# Antibody Fv design against an Olsenella JAB domain-containing protein

Target, a JAB domain-containing protein from Olsenella (possibly a single domain of it): MQIPVMQIELVQHGIIDVNVDSPYVYGVETANRVFTSTLGRMNTEVVGLLYLDSTHKVIGYSTIAMGAVDRVTSSVAQIIRTALLSNASYIIVAHNHPSGVCEITEPDIALTKRIGAAAQLMDISLIDSLVVCPSGEFASIRESMGRKQ

Starting Fv, numbered sequentially along each chain: VH: DVQLQESGPSLVKPSQTLSLTCSVTGDFNPFQWISWIRKFPGNRLEYMGYVFYNGRTLYNPSLKSRISITRDTSKNQYYLDLNSVTTEDTATYYCANYGLSYWGQGTLVTVSA VL: DIVLTQSPATLSVTPGNSVSLSCRASQSVYKNFHWYQQKSHESPRLLIKYASRLDSGIPSRFSGSGSGTDFTLSINSVETEDFGMYFCQQYGNFPLTFGGGTKLEIK

Predicted structure:
Amino acid sequence: MQIPVMQIELVQHGIIDVNVDSPYVYGVETANRVFTSTLGRMNTEVVGLLYLDSTHKVIGYSTIAMGAVDRVTSSVAQIIRTALLSNASYIIVAHNHPSGVCEITEPDIALTKRIGAAAQLMDISLIDSLVVCPSGEFASIRESMGRKQ
Amino acid sequence: DVQLQESGPSLVKPSQTLSLTCSVTGDFNPFQWISWIRKFPGNRLEYMGYVFYNGRTLYNPSLKSRISITRDTSKNQYYLDLNSVTTEDTATYYCANYGLSYWGQGTLVTVSA
Amino acid sequence: DIVLTQSPATLSVTPGNSVSLSCRASQSVYKNFHWYQQKSHESPRLLIKYASRLDSGIPSRFSGSGSGTDFTLSINSVETEDFGMYFCQQYGNFPLTFGGGTKLEIK
Repeated sequence: MQIPVMQIELVQHGIIDVNVDSPYVYGVETANRVFTSTLGRMNTEVVGLLYLDSTHKVIGYSTIAMGAVDRVTSSVAQIIRTALLSNASYIIVAHNHPSGVCEITEPDIALTKRIGAAAQLMDISLIDSLVVCPSGEFASIRESMGRKQ
Repeated sequence: DVQLQESGPSLVKPSQTLSLTCSVTGDFNPFQWISWIRKFPGNRLEYMGYVFYNGRTLYNPSLKSRISITRDTSKNQYYLDLNSVTTEDTATYYCANYGLSYWGQGTLVTVSA
Repeated sequence: DIVLTQSPATLSVTPGNSVSLSCRASQSVYKNFHWYQQKSHESPRLLIKYASRLDSGIPSRFSGSGSGTDFTLSINSVETEDFGMYFCQQYGNFPLTFGGGTKLEIK
């Protein structure tokens, strides 16, 4: 009996050059600078994933569901698979709205909760989830969830 | 609403361990990340470190050998232990969320014989 | 550690006048930078996030500017409730650090 031997790996697909002074990301503004450079001008809804090691050093970036008119809710498995393969300790996710409006929606909050719960089960920490705009503006879903008054 | 409240002793003797609790009220939040900050006499603030909901921590290197930040997720409580204290550890201790946008009221801890 | 230097240490102002508070970082933090107010016997209150964005509920007389190493907090037409301590804070690098504070007091 012959059994295929399978291996799973990430393959570097390119390099993005972002004008930041440090490879460590502790602040959401640094993350937004990355996402604005990659997602901010897209005319379709795309998810960006920034993954960090245990020292907050950037270890990679991926675009998920690029070019598809797919609801972001189908991206959780792809986000977690990529984070696991990269051996990420922390992730930051972002998506654009094709409208260009940085308004957080209930579906955005629901997706963020699903990503956070899945990440936590895998010992991966979700630092923030952002809605990004072409102007460089952003909205932090983390902040919106902490501001019930 | 998210509310944070520090509790613990107000007086600790030198060489002992300072132990504080941060009680957090509110619904589960995947971004629940609790920081400890202290304010010394003379208004100097020091970031001590954080613990994430899943137990992951990062500590200020100046405190690395003495600090432990832990949590009990069933009680939604977060703990600060600072070992081998001296009078220089006298400060008001605060817990705060990740973005430091919500702070507890603070608790003054005096270290003296 | 990134050192934040606030100036002046004390600023005396008559209510109704405008002021600016300065904070300089020892290396660039881009816009990973906040301003806090702390009145006597109170906890720090977030005023300005991301260098220039007002936190929810903060009066529009407050504004922030800057990027990189030089940051300014401005208060148009100071009110009696504005007196107290103001701290800058960076989160561009770990550990997070705070400035030494500026005391805003009545002239």

All structures and binding effects described here were computed, not measured.

## 1. Light-chain Phe94→Ser

Light-chain Phe94→Ser, in CDR-L3, was predicted to bind worse than the starting design, which remained the incumbent. Both side chains touched target Tyr26, but serine offers far less surface than an aromatic ring. Light-chain Asn32 and Arg53 also lost hydrogen bonds to the target backbone, which a new one from light-chain Gly92 to target Ser22 apparently did not offset.

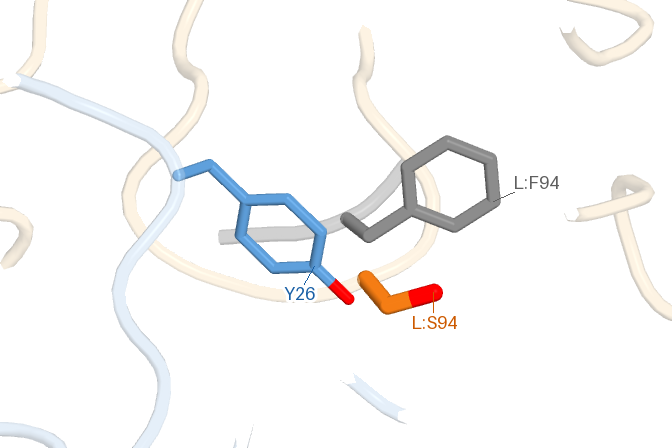
Light-chain Phe94→Ser beside target Tyr26, with the old side chain gray, the new one orange and target residues blue. Here and below, any dashes link polar atoms that lie close in one sampled model; only those that persist from model to model count as bonds in the text.

## 2. Light-chain Asn32→Asp

Light-chain Asn32→Asp, in CDR-L1, was predicted to stabilize the complex, and this candidate became the incumbent. Asparagine had hydrogen-bonded to target Thr30 and the backbone of Glu29. Aspartate kept those bonds and also reached the backbone of Val28 and Thr30. These target residues begin a helix, where exposed backbone NH groups suit a carboxylate. That fit probably outweighed the nearby negative charge of Glu29.

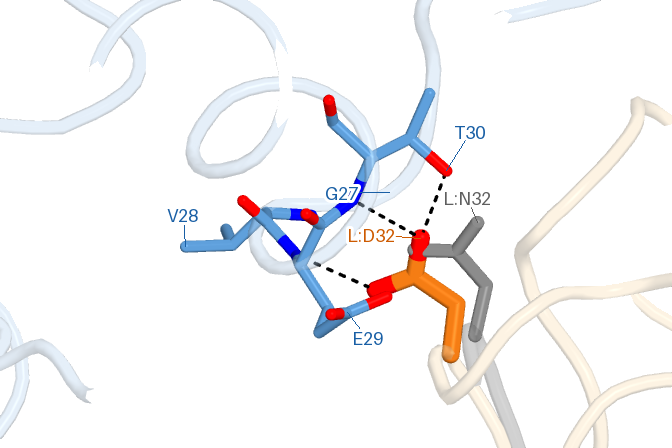
Light-chain Asn32→Asp with target Gly27, Val28, Glu29 and Thr30.

## 3. Heavy-chain Phe28→Arg and Leu58→Met

Together, heavy-chain Phe28→Arg and Leu58→Met were predicted to diminish binding, and neither was kept. Position 28, in CDR-H1, had no lasting target contact before or after. In CDR-H2, Leu58 had grazed target Tyr26, Ser54 and His56, whereas methionine rested against Thr55 and His56. Farther away, light-chain Tyr30 lost its contacts with target Val20, Asp21 and Thr30 while gaining one with Glu29. That shift may have mattered, but it could not be traced to either mutation.

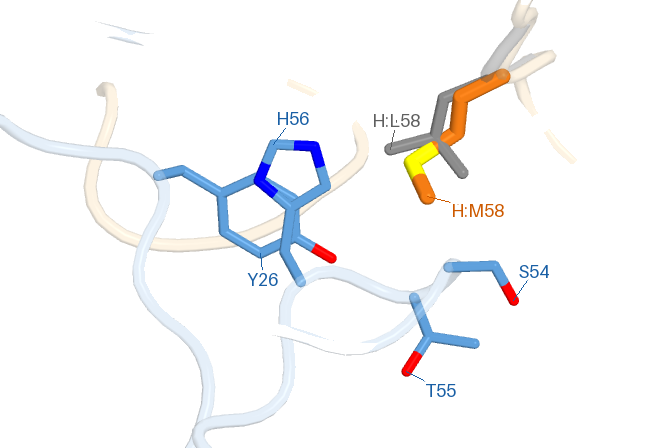
Heavy-chain Leu58→Met with target Tyr26, Ser54, Thr55 and His56.

## 4. Heavy-chain Pro30→Ile and light-chain Tyr91→Asp

A candidate with heavy-chain Pro30→Ile and light-chain Tyr91→Asp was predicted to bind better, and both mutations were carried forward. In CDR-H1, proline had touched target Gly116 and Met145, while isoleucine lay against Thr112 and Gly116. Glycine leaves room on a helix face that a branched aliphatic group could fill. In CDR-L3, Asp91 gave up the tyrosine's packing on target Tyr26 but kept the backbone hydrogen bond with Gly27. Neither mutation was tried alone, so the gain belonged to the pair.

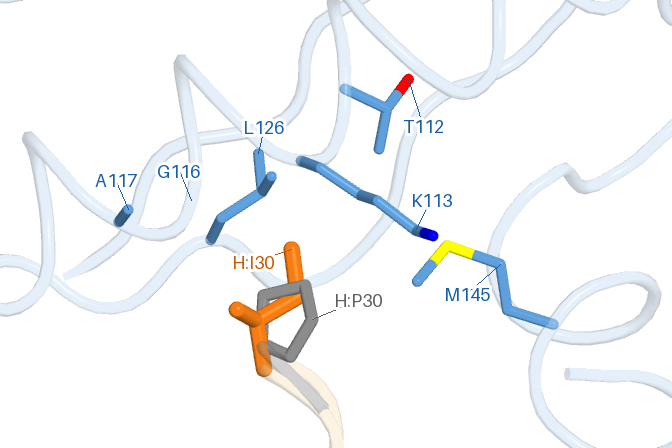
Heavy-chain Pro30→Ile with target Thr112, Lys113, Gly116, Ala117, Leu126 and Met145.

## 5. Heavy-chain Phe28→Tyr

Predicted binding was essentially unchanged by heavy-chain Phe28→Tyr, so the incumbent stood. Phenylalanine had made no persistent contact, and tyrosine only brushed target Gln120. The position appeared too peripheral for an added hydroxyl to matter.

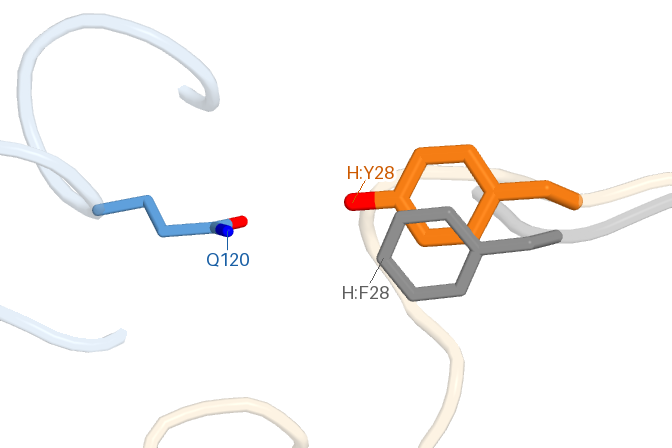
Heavy-chain Phe28→Tyr near target Gln120.

## 6. Heavy-chain Asn54→Lys and light-chain Asp32→Ile

With heavy-chain Asn54→Lys and light-chain Asp32→Ile, the Fv was far less likely to bind, by the model, and the candidate was dropped. It could not be placed reliably on the target, so its new contacts were unknown. In the incumbent, Asn54 in CDR-H2 hydrogen-bonded to target Ser125, and Asp32 bonded to the helix start at Val28 to Thr30. Isoleucine's side chain cannot accept hydrogen bonds, and lysine is much longer than asparagine and positively charged. Either change, or both, could have disrupted the interface.

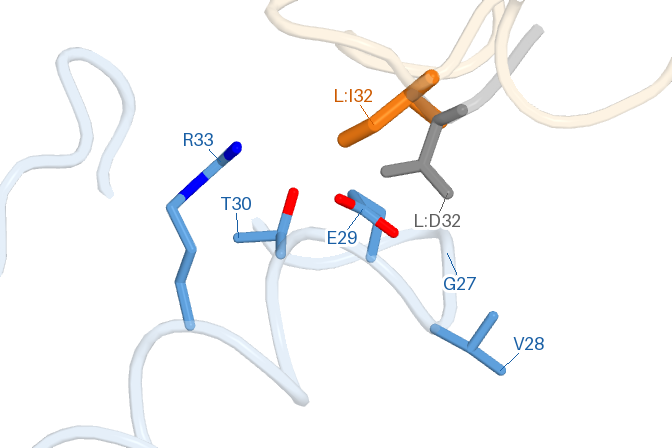
Light-chain Asp32→Ile with target Gly27, Val28, Glu29, Thr30 and Arg33.

## 7. Heavy-chain Asn29→Asp and Tyr53→Asp

Heavy-chain Asn29→Asp and Tyr53→Asp left the Fv predicted to bind about as well as the incumbent, and were not adopted. In CDR-H1, Asp29 kept the asparagine's contact with target Met145 and added a salt bridge to Lys113. In CDR-H2, position 53 traded packing on target Gln120 for a hydrogen bond to Ser125. Neighboring heavy-chain Phe52 also gained packing on target Tyr90 and Ile127. The new contacts may only have repaid the loss of the ring and the cost of desolvating the carboxylates.

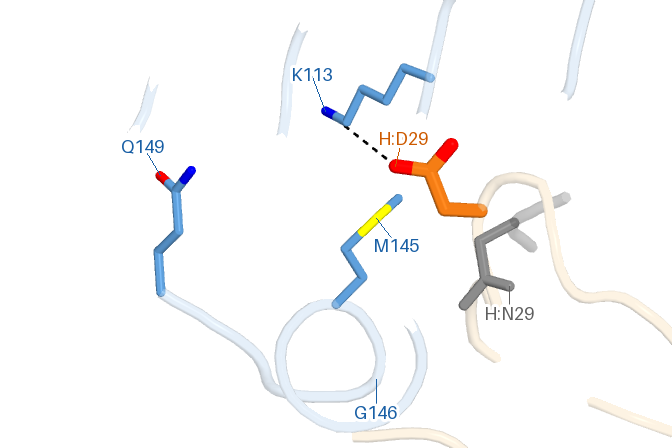
Heavy-chain Asn29→Asp with target Lys113, Met145, Gly146 and Gln149.

## 8. Heavy-chain Asn29→Asp

On its own, heavy-chain Asn29→Asp was predicted neither to stabilize nor to destabilize the complex, and Asn29 stayed. Aspartate rested on target Met145 just as asparagine had. The salt bridge to Lys113 did not reappear, suggesting that it was not a dependable feature of this mutation.

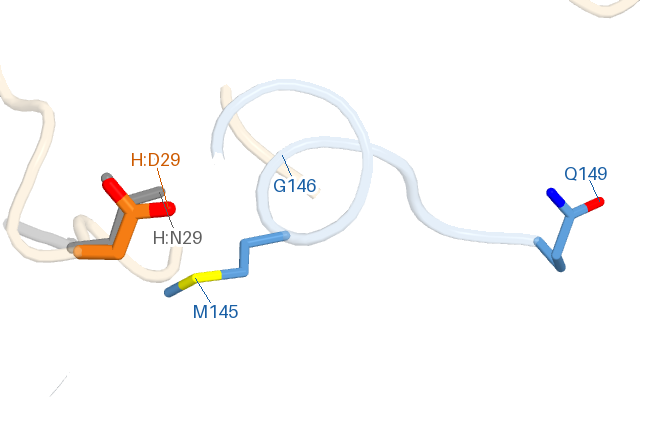
Heavy-chain Asn29→Asp with target Met145, Gly146 and Gln149.

## 9. Heavy-chain Tyr98→Asn

The model rated heavy-chain Tyr98→Asn, in CDR-H3, about as likely to bind as the incumbent, which was retained. Tyrosine had packed against target Arg142. Asparagine kept that contact and added a hydrogen bond, and heavy-chain Trp33 also came to touch Arg142. Arginine can pair with either an aromatic ring or a polar acceptor, so the exchange may have been an even one.

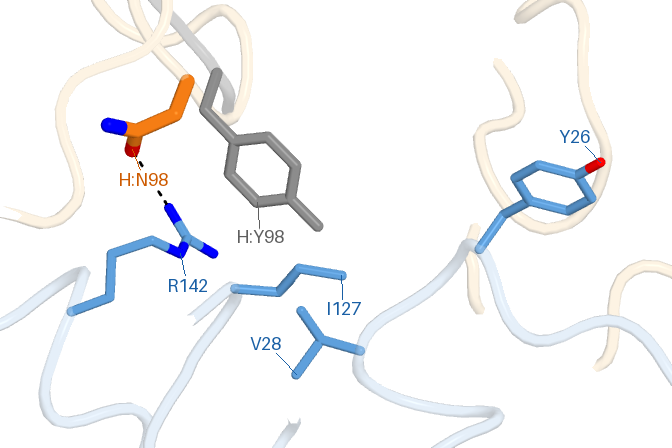
Heavy-chain Tyr98→Asn with target Tyr26, Val28, Ile127 and Arg142.

## 10. Light-chain Asn93→Glu

Light-chain Asn93→Glu, in CDR-L3, made no appreciable difference to predicted binding and was set aside. Both residues only skimmed target Tyr26, and the new charge found no partner on the target. Heavy-chain Tyr98 and light-chain Asp91 gained packing on Tyr26, without evident benefit.

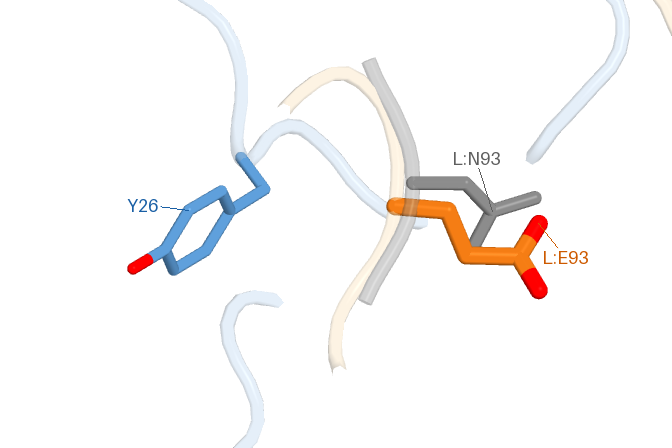
Light-chain Asn93→Glu near target Tyr26.

## 11. Heavy-chain Ile30→Leu

The heavy-chain Ile30→Leu candidate was predicted to bind much like the incumbent, so isoleucine remained. Leucine kept the contact with target Gly116 but exchanged Thr112 for Lys113 and Ala117. This helix face seemed to accept either aliphatic shape.

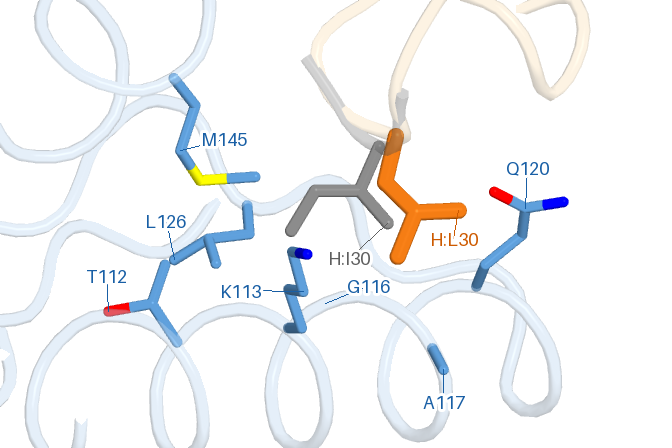
Heavy-chain Ile30→Leu with target Thr112, Lys113, Gly116, Ala117, Gln120, Leu126 and Met145.

## 12. Light-chain Arg53→Pro

Light-chain Arg53→Pro, in CDR-L2, was predicted to destabilize the complex and was discarded. Arginine had lain against target Phe138, in a strand, and hydrogen-bonded to its backbone. Proline held no lasting contact with the target. It lacks both the reach and the donor groups of arginine, which probably explained the loss, though it may also have strained the loop.

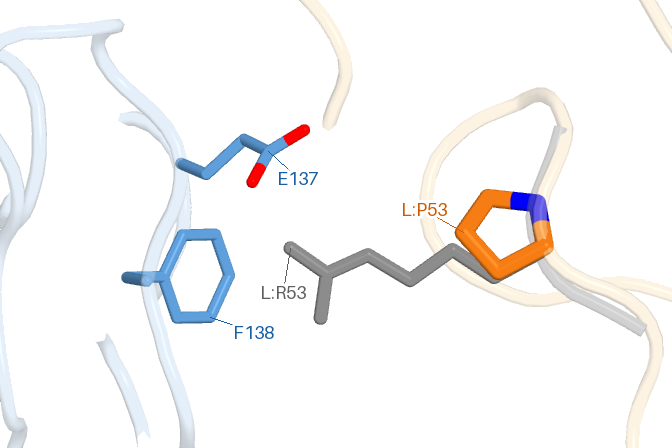
Light-chain Arg53→Pro with target Glu137 and Phe138.

## 13. Heavy-chain Ser101→Glu and light-chain Gly92→Tyr

Combining heavy-chain Ser101→Glu with light-chain Gly92→Tyr was predicted to boost binding, and the candidate replaced the incumbent. In CDR-H3, serine had not engaged the target, whereas glutamate formed a salt bridge with target Arg142, despite lying near Glu143. Heavy-chain Tyr98 meanwhile lost its packing on that arginine. In CDR-L3, glycine had only grazed target Tyr26 and Gly27, while tyrosine packed against Ser22 and hydrogen-bonded to the backbone of Asp21 and Ser22. Both larger side chains plausibly helped by reaching new partners, but their contributions were not separated.

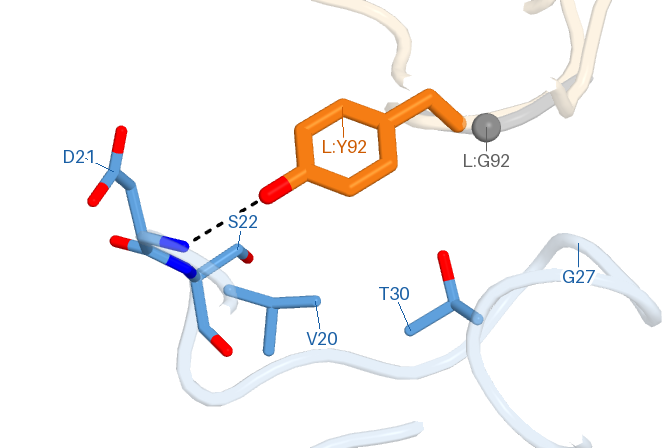
Light-chain Gly92→Tyr with target Val20, Asp21, Ser22, Gly27 and Thr30.

## 14. Heavy-chain Phe52→Tyr and light-chain Tyr50→Lys

The candidate carrying heavy-chain Phe52→Tyr and light-chain Tyr50→Lys was predicted to bind much worse, and the incumbent held. Tyr52 kept the phenylalanine's contact with target Ser125 and added a hydrogen bond to the Leu126 backbone. In CDR-L2, Tyr50 had packed on target Val28, Phe138 and Glu143 and hydrogen-bonded to Glu143. Lysine still touched Val28 and Phe138, reached Glu29 and formed a salt bridge with Glu143.

These contacts did not readily explain so large a drop. Lysine may have filled the hydrophobic patch poorly and crowded positive charge beside light-chain Lys49, which now lay near target Arg147 as well as Arg142. A cost from Tyr52 could not be excluded.

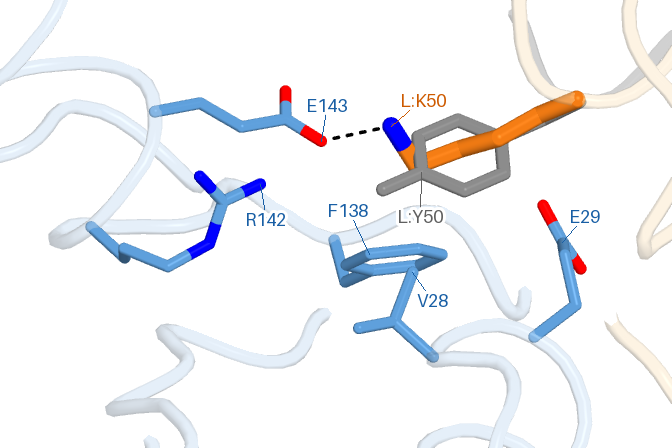
Light-chain Tyr50→Lys with target Val28, Glu29, Phe138, Arg142 and Glu143.

## 15. Heavy-chain Tyr50→Leu and Leu58→Ile

Heavy-chain Tyr50→Leu and Leu58→Ile, both in CDR-H2, had little net effect on predicted binding and were not kept. Position 50 lost its hydrogen bonds to target His56 and Tyr90, and position 58 went from packing on Tyr26 to glancing contact with His56 and Tyr90. Heavy-chain Asn54 also lost its bond to target Ser125, while heavy-chain Tyr98 regained packing on Arg142. The lost bonds may have been worth little, or the losses were offset.

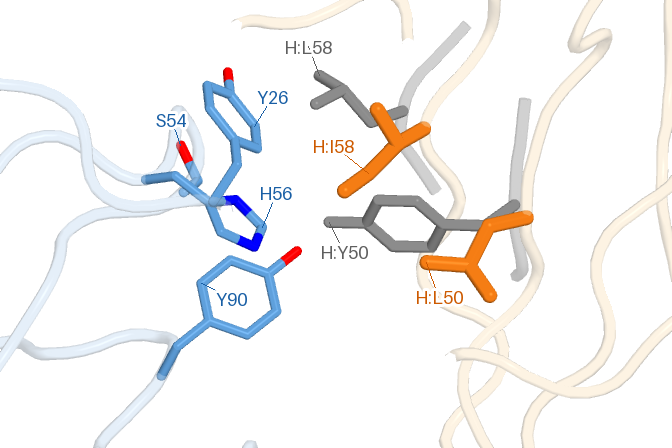
Heavy-chain Leu58→Ile and Tyr50→Leu with target Tyr26, Ser54, His56 and Tyr90.

## Final design

Candidate 13 was the best overall, predicted to bind far better than the starting design and modelled with a confident interface. It carried heavy-chain Pro30→Ile and Ser101→Glu, and light-chain Asn32→Asp, Tyr91→Asp and Gly92→Tyr.

Final Fv: VH: DVQLQESGPSLVKPSQTLSLTCSVTGDFNIFQWISWIRKFPGNRLEYMGYVFYNGRTLYNPSLKSRISITRDTSKNQYYLDLNSVTTEDTATYYCANYGLEYWGQGTLVTVSA VL: DIVLTQSPATLSVTPGNSVSLSCRASQSVYKDFHWYQQKSHESPRLLIKYASRLDSGIPSRFSGSGSGTDFTLSINSVETEDFGMYFCQQDYNFPLTFGGGTKLEIK

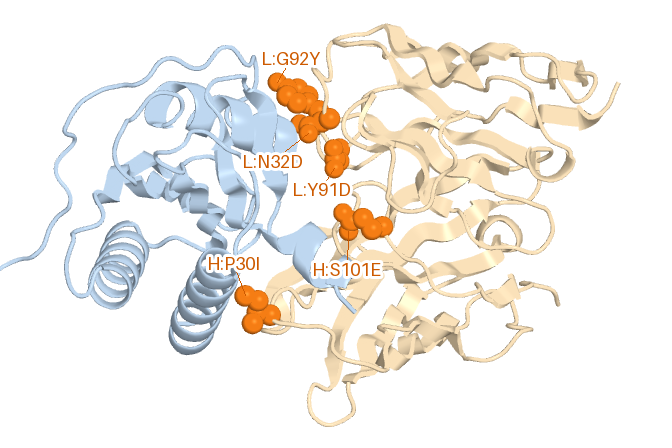
The final complex, with the target pale blue, the binder pale orange and the side chains that differ from the start shown as orange spheres.

## What the target wants from a binder

The predictions most clearly favored a small acidic acceptor at light-chain position 32, facing the target helix start at Val28 to Thr30. Asp32 was the only improvement obtained from a single mutation. Single mutations also supported an aromatic ring at light-chain 94 against target Tyr26, and a long hydrogen-bond donor at light-chain 53 for the Phe138 backbone.

Paired mutations favored an aliphatic residue at heavy-chain 30 over target Gly116, together with light-chain Asp91. They also favored heavy-chain Glu101 opposite target Arg142, together with light-chain Tyr92 reaching the Asp21 and Ser22 loop.

Other contacts lined the modelled interface but were never tested. Heavy-chain Phe31 and Trp33 packed around target Ile127, heavy-chain Arg56 bonded to target Ser89 and Asp123, and light-chain Lys49 and Asp55 formed salt bridges with target Glu143 and Arg147, respectively.

The predictions disfavored serine at light-chain 94, proline at light-chain 53, and heavy-chain Arg28 with Met58. The largest losses came from light-chain Ile32 with heavy-chain Lys54, and light-chain Lys50 with heavy-chain Tyr52, so the incumbent's residues were the safer choice at those positions. Substitutions tried at heavy-chain 29 and 98 and light-chain 93 changed little, and a new hydrogen bond or salt bridge did not by itself ensure better predicted binding.